Scientist: The target is 4-carboxymuconolactone decarboxylase from Pseudomonadota: MDSDTFKKGRKIREELLGEDYVRKALDEANDFDRDFQEYITECGWGRIWGRDGLTRKQRSLLNLGMLTCMGRLPELELHVGVALRNGLTKEEIKEVFIHVAGYCGIPAALEGQKVARKVIEQTGL

The starting antibody Fv, numbered sequentially along each chain, is: VH: QVQLQESGPGLVKPSQTLSLTCSFSGFSGNPRFRAFGWIRQPSGKGLEWLAYIFLIGIIFYNPSLKSRLTISKDTSKNQVSLKITSVTAADTAVYFCARRYKIGLDYWGQGTLVTVSS VL: DIQMTQSTSSLSASVGDRVTITCRASQRINNKLAWYQQKPGKAVKLLIYYANKLQSGVPSRFSGSGSGTDYTLTISSLQQEDFATYFCQQGNFKSSTFGQGTKLEIK

Backbone model:
């Protein structure tokens, strides 16, 4: 039986990443992945993204900065898409990498900027 | 290799709903970040943009037609669809789908003719 | 909302000629302009994007220029296969508009 927080997390995840993505991550998960995917859905998307303290746009700005600084490029690619979905403009996304360059270093910011540029170019936004 | 193919009804009666499907394949890059547009061209006339769909979940419509247009996607089937409600003879045109990349439409289908006639 | 005007609807030229086609936006579009070629029975082909960037696979005789509201497509030495209709487009993602087209015909 799925918790209320899990159900909320699944809905948010579907809204931001798409139903096909979530179906593959959860409904088509193998035994190795299922427990972790359920944890991500409940704790990540339900408990964090479901809070009212920041808008989804603000949470996306925060995530882009952290993922860039940590060098988590596959997750950054995913979250550039989420940021665009949540209404961040190309200009606002550019500001993230300028900020990260100052606080985390130019090499990390440059790697993140290249990932974001490819997503923006592919989407055409 | 890249393919875009429109399919449509050919003939539609006035006041009915026109439904179009675009099937796509062969594009590189992350499928989630793809974007497509619908464009139409009445016989002997220019091109008219109808809508964009960004597969991350963002949609824009031509403001003059917005109340009659619905664009949708089925990413599991690699399809994008357009519906136009309450059609009239003014909706007779060749309908194209095209891939948006950066600021251009870099791949176009061959188009499908739709005629609105009694 | 942004109107794109191609003031010349038809243009006659000979093979080897240098041809320019103009396009004017009703307001500044920050080089978000694309050029397309259309021939009967063929798919529409993107030539130029961002006002002056040549699309991959397009011959180098095609070029784009301009800024602000005024843009041009140039064919430096016209070839037989270049006789077609040419459209400009402002490439905004929220709302997009095409010019009326310029038909390039054999003289």

Colleague: All the structures and binding outcomes here are computed predictions, with no measurements behind them.

Scientist: What does heavy R34Y do in CDR-H1?

Colleague: Predicted binding is greatly reduced. Heavy Arg34 only grazes target Gln122, yet with tyrosine the antibody has no reliable placement. That faint contact does not explain so large a loss.

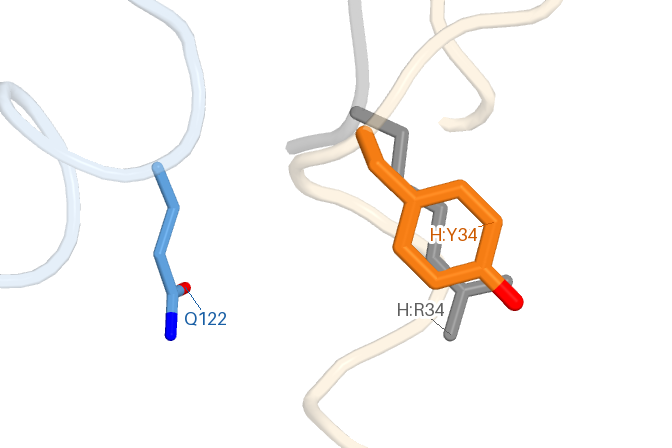
Heavy R34Y near target Gln122, with the old side chain gray, the new one orange and target residues blue. Each close-up shows one of several predicted models, with close polar atoms joined by dashes; the description keeps to bonds found in a majority of the models.

Scientist: How about heavy G57A + light F93V?

Colleague: The pair gives a large predicted loss. In CDR-H2, the heavy Gly57 backbone hydrogen-bonds to target Arg85, while light Phe93 in CDR-L3 rests against target Leu125. The variant's binding geometry is uncertain, and neither replacement can be blamed alone.

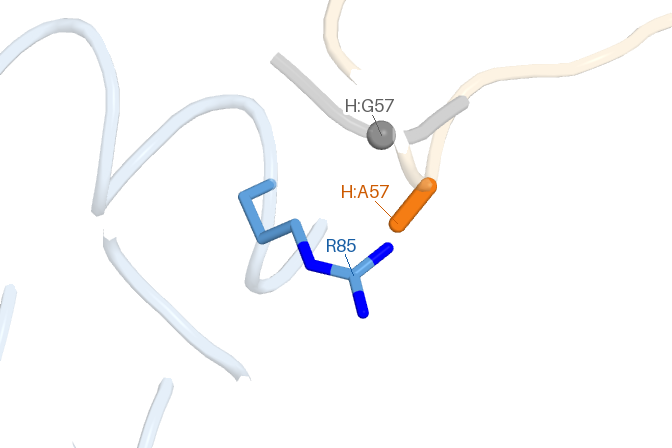
Heavy G57A, overlaid on the parent's pose, near target Arg85.

Scientist: And heavy F54I in CDR-H2?

Colleague: Predicted binding is improved, and this becomes the parent sequence. Phenylalanine touches target Thr123, Gly124 and Leu125; isoleucine keeps Thr123 and Leu125. Heavy Ala35, Ile56 and Ile58 gain packing against target Thr123, Gly81 and Leu84, respectively, although heavy Arg32 loses hydrogen bonds to the target backbone at Leu16 and Leu78. A smaller hydrophobic side chain may let its neighbors settle closer.

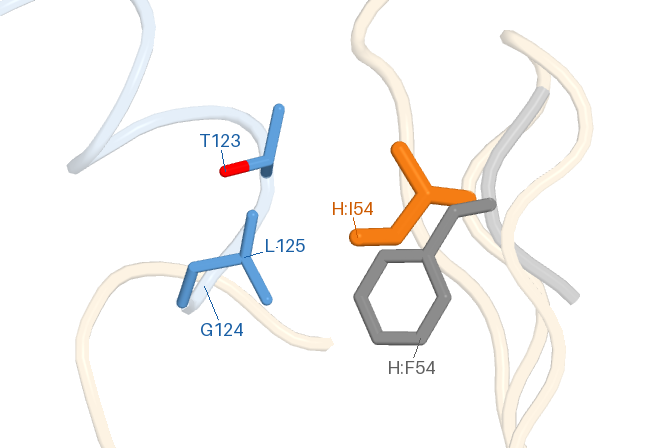
Heavy F54I beside target Thr123, Gly124 and Leu125.

Scientist: What happens with heavy F33K + Y101E?

Colleague: That is computed to be strongly unfavorable. Heavy Phe33 in CDR-H1 nestles among target Glu77, Gly81, Val119, Gln122 and Thr123, and heavy Tyr101 in CDR-H3 lies against target Glu121 and Gln122. No dependable complex emerges for the variant. Flexible, charged side chains probably substitute poorly for broad rings, though the two effects are not separated.

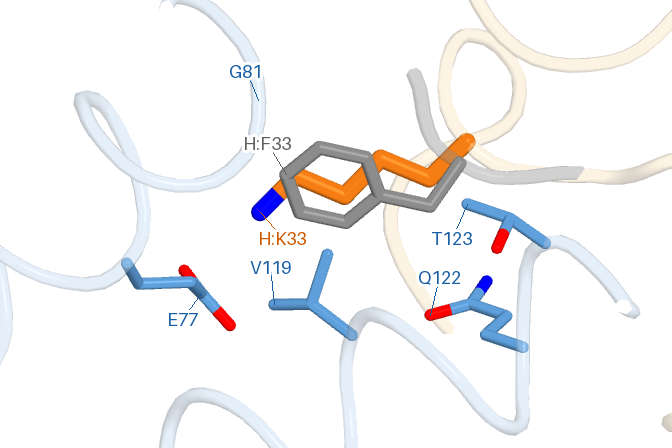
Heavy F33K, overlaid on the parent's pose, among target Glu77, Gly81, Val119, Gln122 and Thr123.

Scientist: What about heavy G57H + F60V, both in CDR-H2?

Colleague: It brings a large predicted loss. In the parent, heavy Gly57 brushes target Arg85 and heavy Phe60 leans on target Leu125; the variant cannot be placed with confidence. Histidine might crowd the loop, valine might leave a gap, or both.

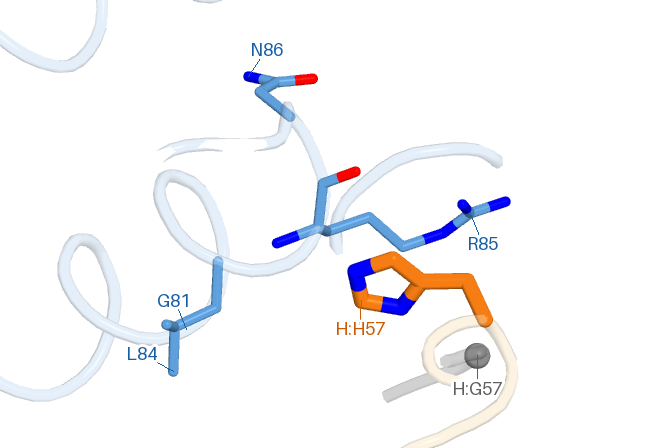
Heavy G57H, overlaid on the parent's pose, near target Gly81, Leu84, Arg85 and Asn86.

Scientist: How does heavy I56V fare in the same loop?

Colleague: Predicted binding is reduced. Isoleucine sits against target Gly81, and its backbone hydrogen-bonds to target Arg85, whereas valine only skims both. Glycine leaves an open patch on a helix, and valine, one carbon shorter, may cover it less well.

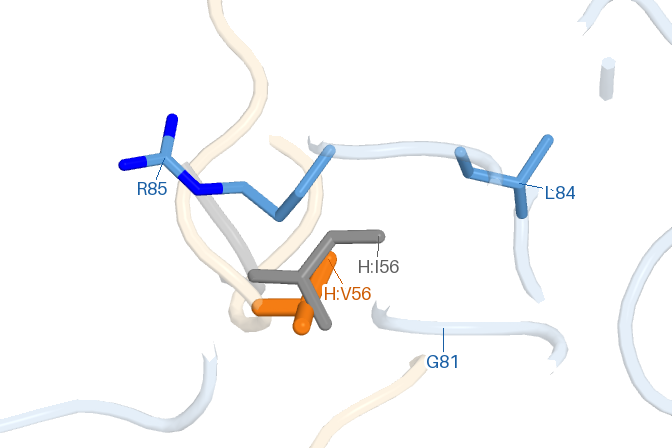
Heavy I56V facing target Gly81, Leu84 and Arg85.

Scientist: And heavy N30D + R100W?

Colleague: Together they are computed to be highly unfavorable. Heavy Asn30 in CDR-H1 hydrogen-bonds to target Glu77 and, through its backbone, Gln122. Heavy Arg100 in CDR-H3 touches target Gly124 and bonds to its backbone. The variant has no trustworthy pose. Aspartate could repel the glutamate, and tryptophan could lose arginine's hydrogen bond, but either cause is an inference.

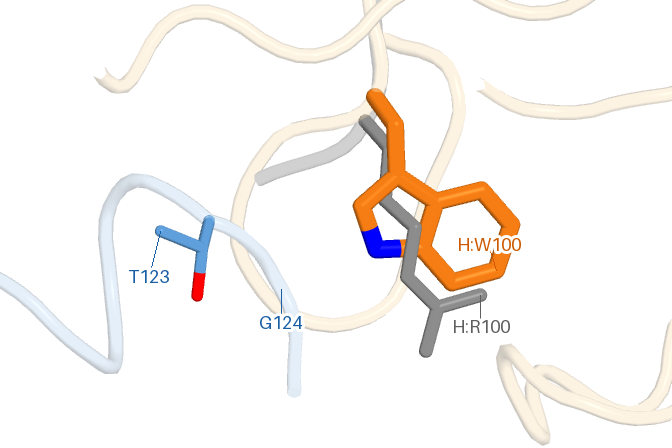
Heavy R100W near target Thr123 and Gly124.

Scientist: What comes of heavy R34Y + K102R?

Colleague: A predicted gain, so both enter the parent sequence. Heavy Tyr34 grazes target Gln122 as arginine does. Heavy Arg102 in CDR-H3 keeps lysine's packing and backbone-to-backbone hydrogen bond with target Glu121, and heavy Ile56 gains packing against target Arg85. These small shifts do not assign the credit. Since heavy R34Y alone is a large predicted loss in the starting sequence, its effect appears to depend on context.

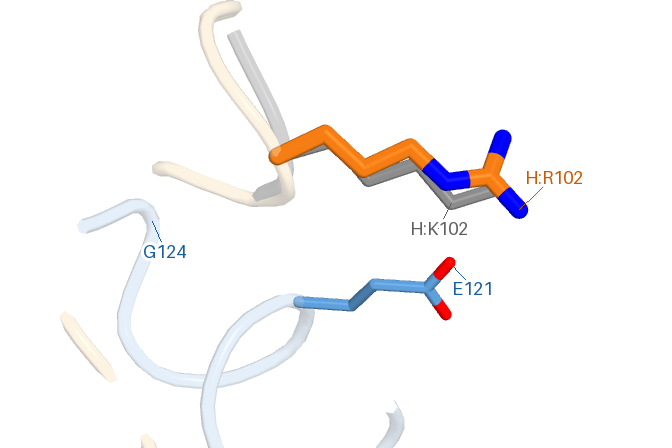
Heavy K102R beside target Glu121 and Gly124.

Scientist: What does heavy F60Y do?

Colleague: Predicted binding is essentially unchanged, and the parent keeps phenylalanine. That ring contacts target Leu125, while tyrosine makes no consistent target contact, suggesting that this particular interaction is dispensable.

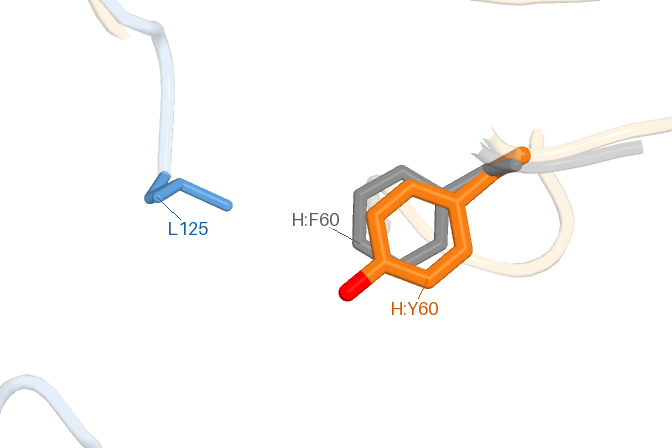
Heavy F60Y near target Leu125.

Scientist: And heavy R102Q?

Colleague: It is computed to be about neutral, so arginine stays. Glutamine preserves the packing and backbone hydrogen bond with target Glu121, and heavy framework Thr75 gains a backbone hydrogen bond to target Asp20. A positive charge at heavy position 102 therefore seems unnecessary.

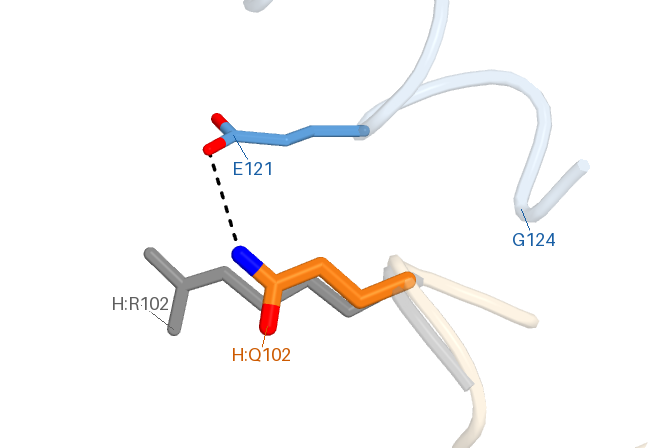
Heavy R102Q beside target Glu121 and Gly124.

Scientist: How about light K32E + F93P?

Colleague: The pair is computed to be favorable and joins the parent sequence. Light Lys32 in CDR-L1 lies near the similarly charged target Lys90; glutamate makes only slight contact there but plausibly relieves repulsion. Light Phe93 rests on target Gly124 and Leu125, which proline merely brushes. Proline might stiffen the loop, but neither replacement is tested alone.

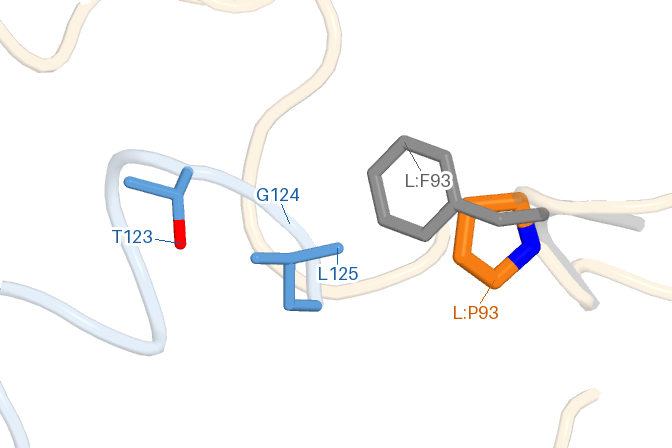
Light F93P near target Thr123, Gly124 and Leu125.

Scientist: What happens with heavy R32G in CDR-H1?

Colleague: The result is a predicted loss. Arginine hydrogen-bonds to the backbone of target Leu17 and lies against target Leu78, while glycine holds no lasting contact. Heavy Asn30 also loses its hydrogen bonds to target Glu77 and Gln122, so the replacement may loosen the surrounding loop.

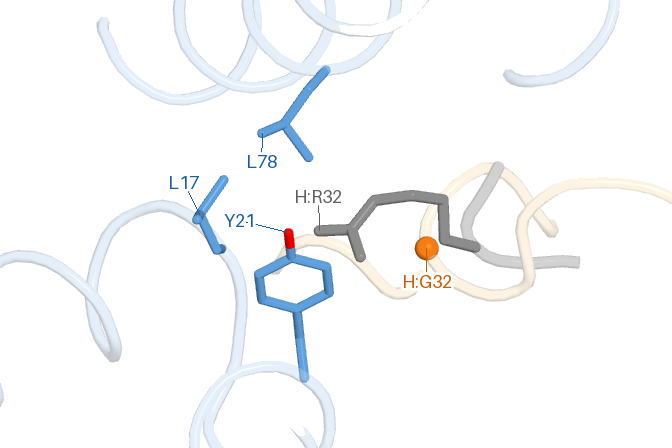
Heavy R32G near target Leu17, Tyr21 and Leu78.

Scientist: And heavy S28D + F33Y in that loop?

Colleague: Predicted binding is about the same, and the parent is retained. Serine and aspartate alike only skim target Gln122. Heavy Tyr33 keeps all of phenylalanine's packing and adds a hydrogen bond to the backbone of target Glu77. The cost of taking the hydroxyl out of water may offset that bond.

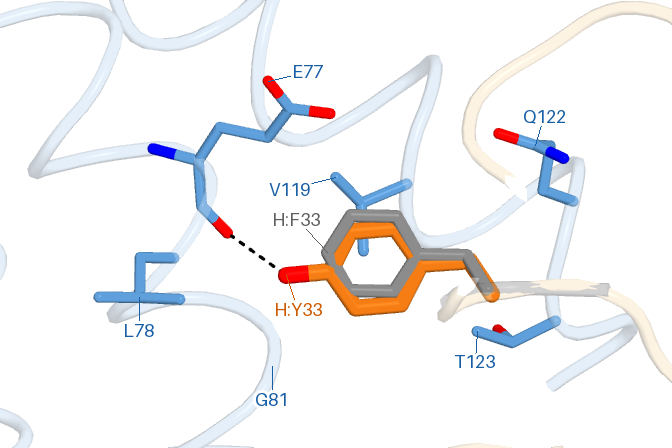
Heavy F33Y among target Glu77, Leu78, Gly81, Val119, Gln122 and Thr123.

Scientist: What about heavy G57D + I58A?

Colleague: This variant is computed to be unfavorable. Heavy Asp57 forms a salt bridge with target Arg85 in place of glycine's backbone hydrogen bond. However, heavy Ile58 covers target Leu84 and Arg85, whereas alanine scarcely reaches Arg85, and heavy Ile56 loses its packing against target Gly81. Lost packing, or lost glycine flexibility, may outweigh the new charge pair.

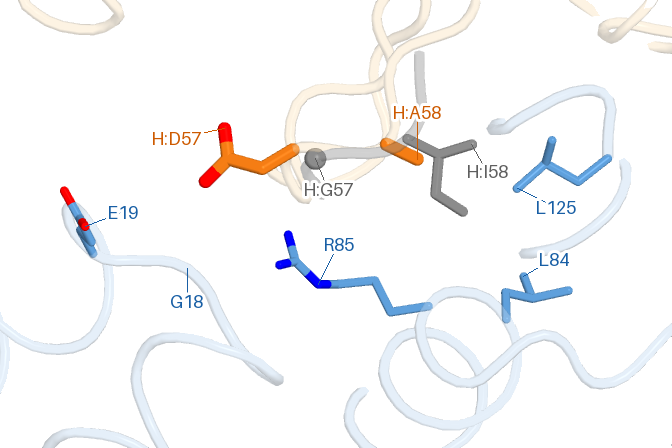
Heavy G57D + I58A with target Gly18, Glu19, Leu84, Arg85 and Leu125.

Scientist: How does heavy I56D + light P93V compare?

Colleague: There is no clear predicted gain or loss, so neither is kept. Heavy Asp56 gives up contact with target Gly81 but retains the backbone hydrogen bond to target Arg85 and adds a salt bridge to it. Light Val93 meets target Leu125 more fully than proline does. Elsewhere, heavy Asn30 gains packing against target Glu77 and heavy Lys73 pairs with target Asp20, while heavy Gly57 loses its bond to target Arg85 and heavy Ile58 leaves target Leu84. These changes may roughly cancel.

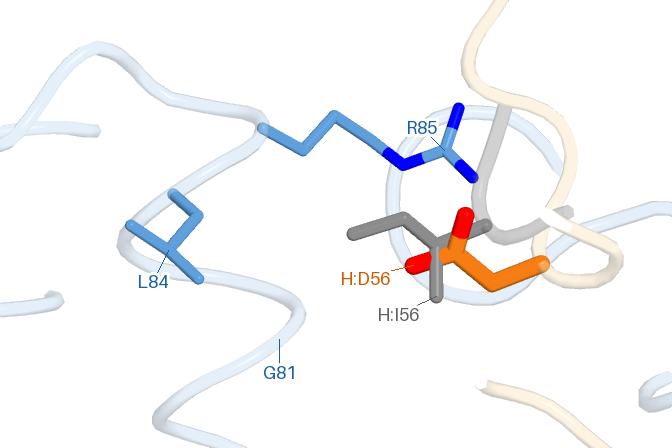
Heavy I56D facing target Gly81, Leu84 and Arg85.

Scientist: And heavy A35L in CDR-H1?

Colleague: Predicted binding is sharply reduced. Both alanine and leucine sit against target Thr123, so the contacts do not explain it. The site may lack room for the larger side chain.

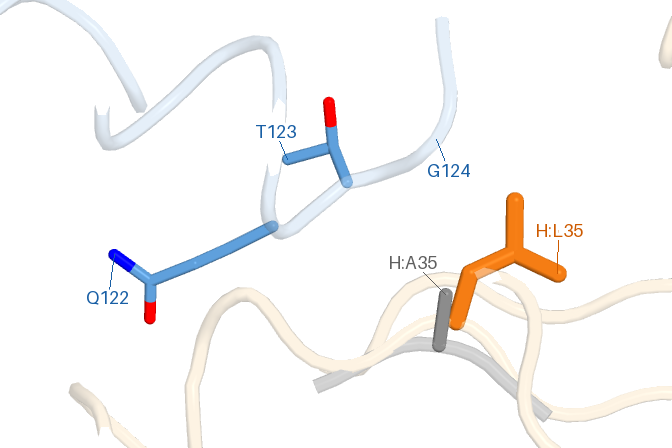
Heavy A35L near target Gln122, Thr123 and Gly124.

Scientist: Which design is best overall?

Colleague: The one carrying heavy R34Y + F54I + K102R and light K32E + F93P. Its predicted binding is greatly improved over the start, with a confidently modelled interface. Its sequence is: VH: QVQLQESGPGLVKPSQTLSLTCSFSGFSGNPRFYAFGWIRQPSGKGLEWLAYIILIGIIFYNPSLKSRLTISKDTSKNQVSLKITSVTAADTAVYFCARRYRIGLDYWGQGTLVTVSS VL: DIQMTQSTSSLSASVGDRVTITCRASQRINNELAWYQQKPGKAVKLLIYYANKLQSGVPSRFSGSGSGTDYTLTISSLQQEDFATYFCQQGNPKSSTFGQGTKLEIK

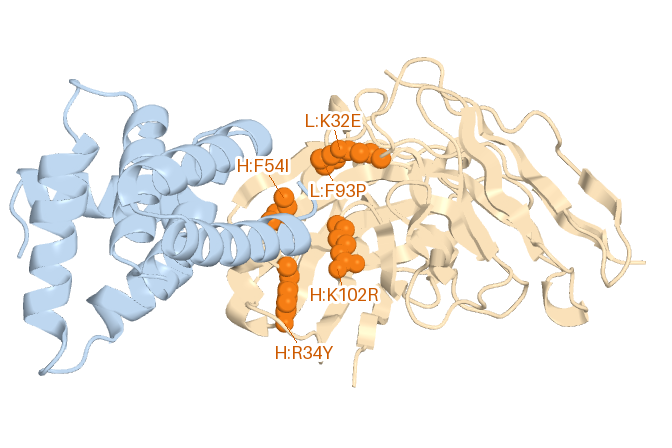
The final complex, with the target pale blue, the binder pale orange and side chains that differ from the start as orange spheres.

Scientist: So what does this target want from a binder?

Colleague: The predictions favor a mostly heavy-chain interface spanning the target's helix from Glu77 to Arg85 and its tail from Val119 to Leu125. In CDR-H1, they favor an aromatic ring at heavy 33, arginine at heavy 32 to reach the target backbone, and small alanine at heavy 35. In CDR-H2, isoleucine suits heavy 54, while heavy 56 seems to need either enough reach to cover target Gly81 or a charge that pairs with target Arg85.

Paired replacements also support keeping heavy Asn30 and Arg100 for hydrogen bonds, heavy Gly57 for its backbone, and heavy Ile58 and Tyr101 for packing, though their individual contributions remain uncertain. Heavy 102 bonds through its backbone and accepts arginine or glutamine. On the light chain, Glu32 with Pro93 is favored, possibly because it removes a positive charge near target Lys90.

The predictions argue against bulk at heavy 35, exchanging the rings at heavy 33 and 101 for charges, and assuming that an added hydrogen bond or salt bridge brings a net gain.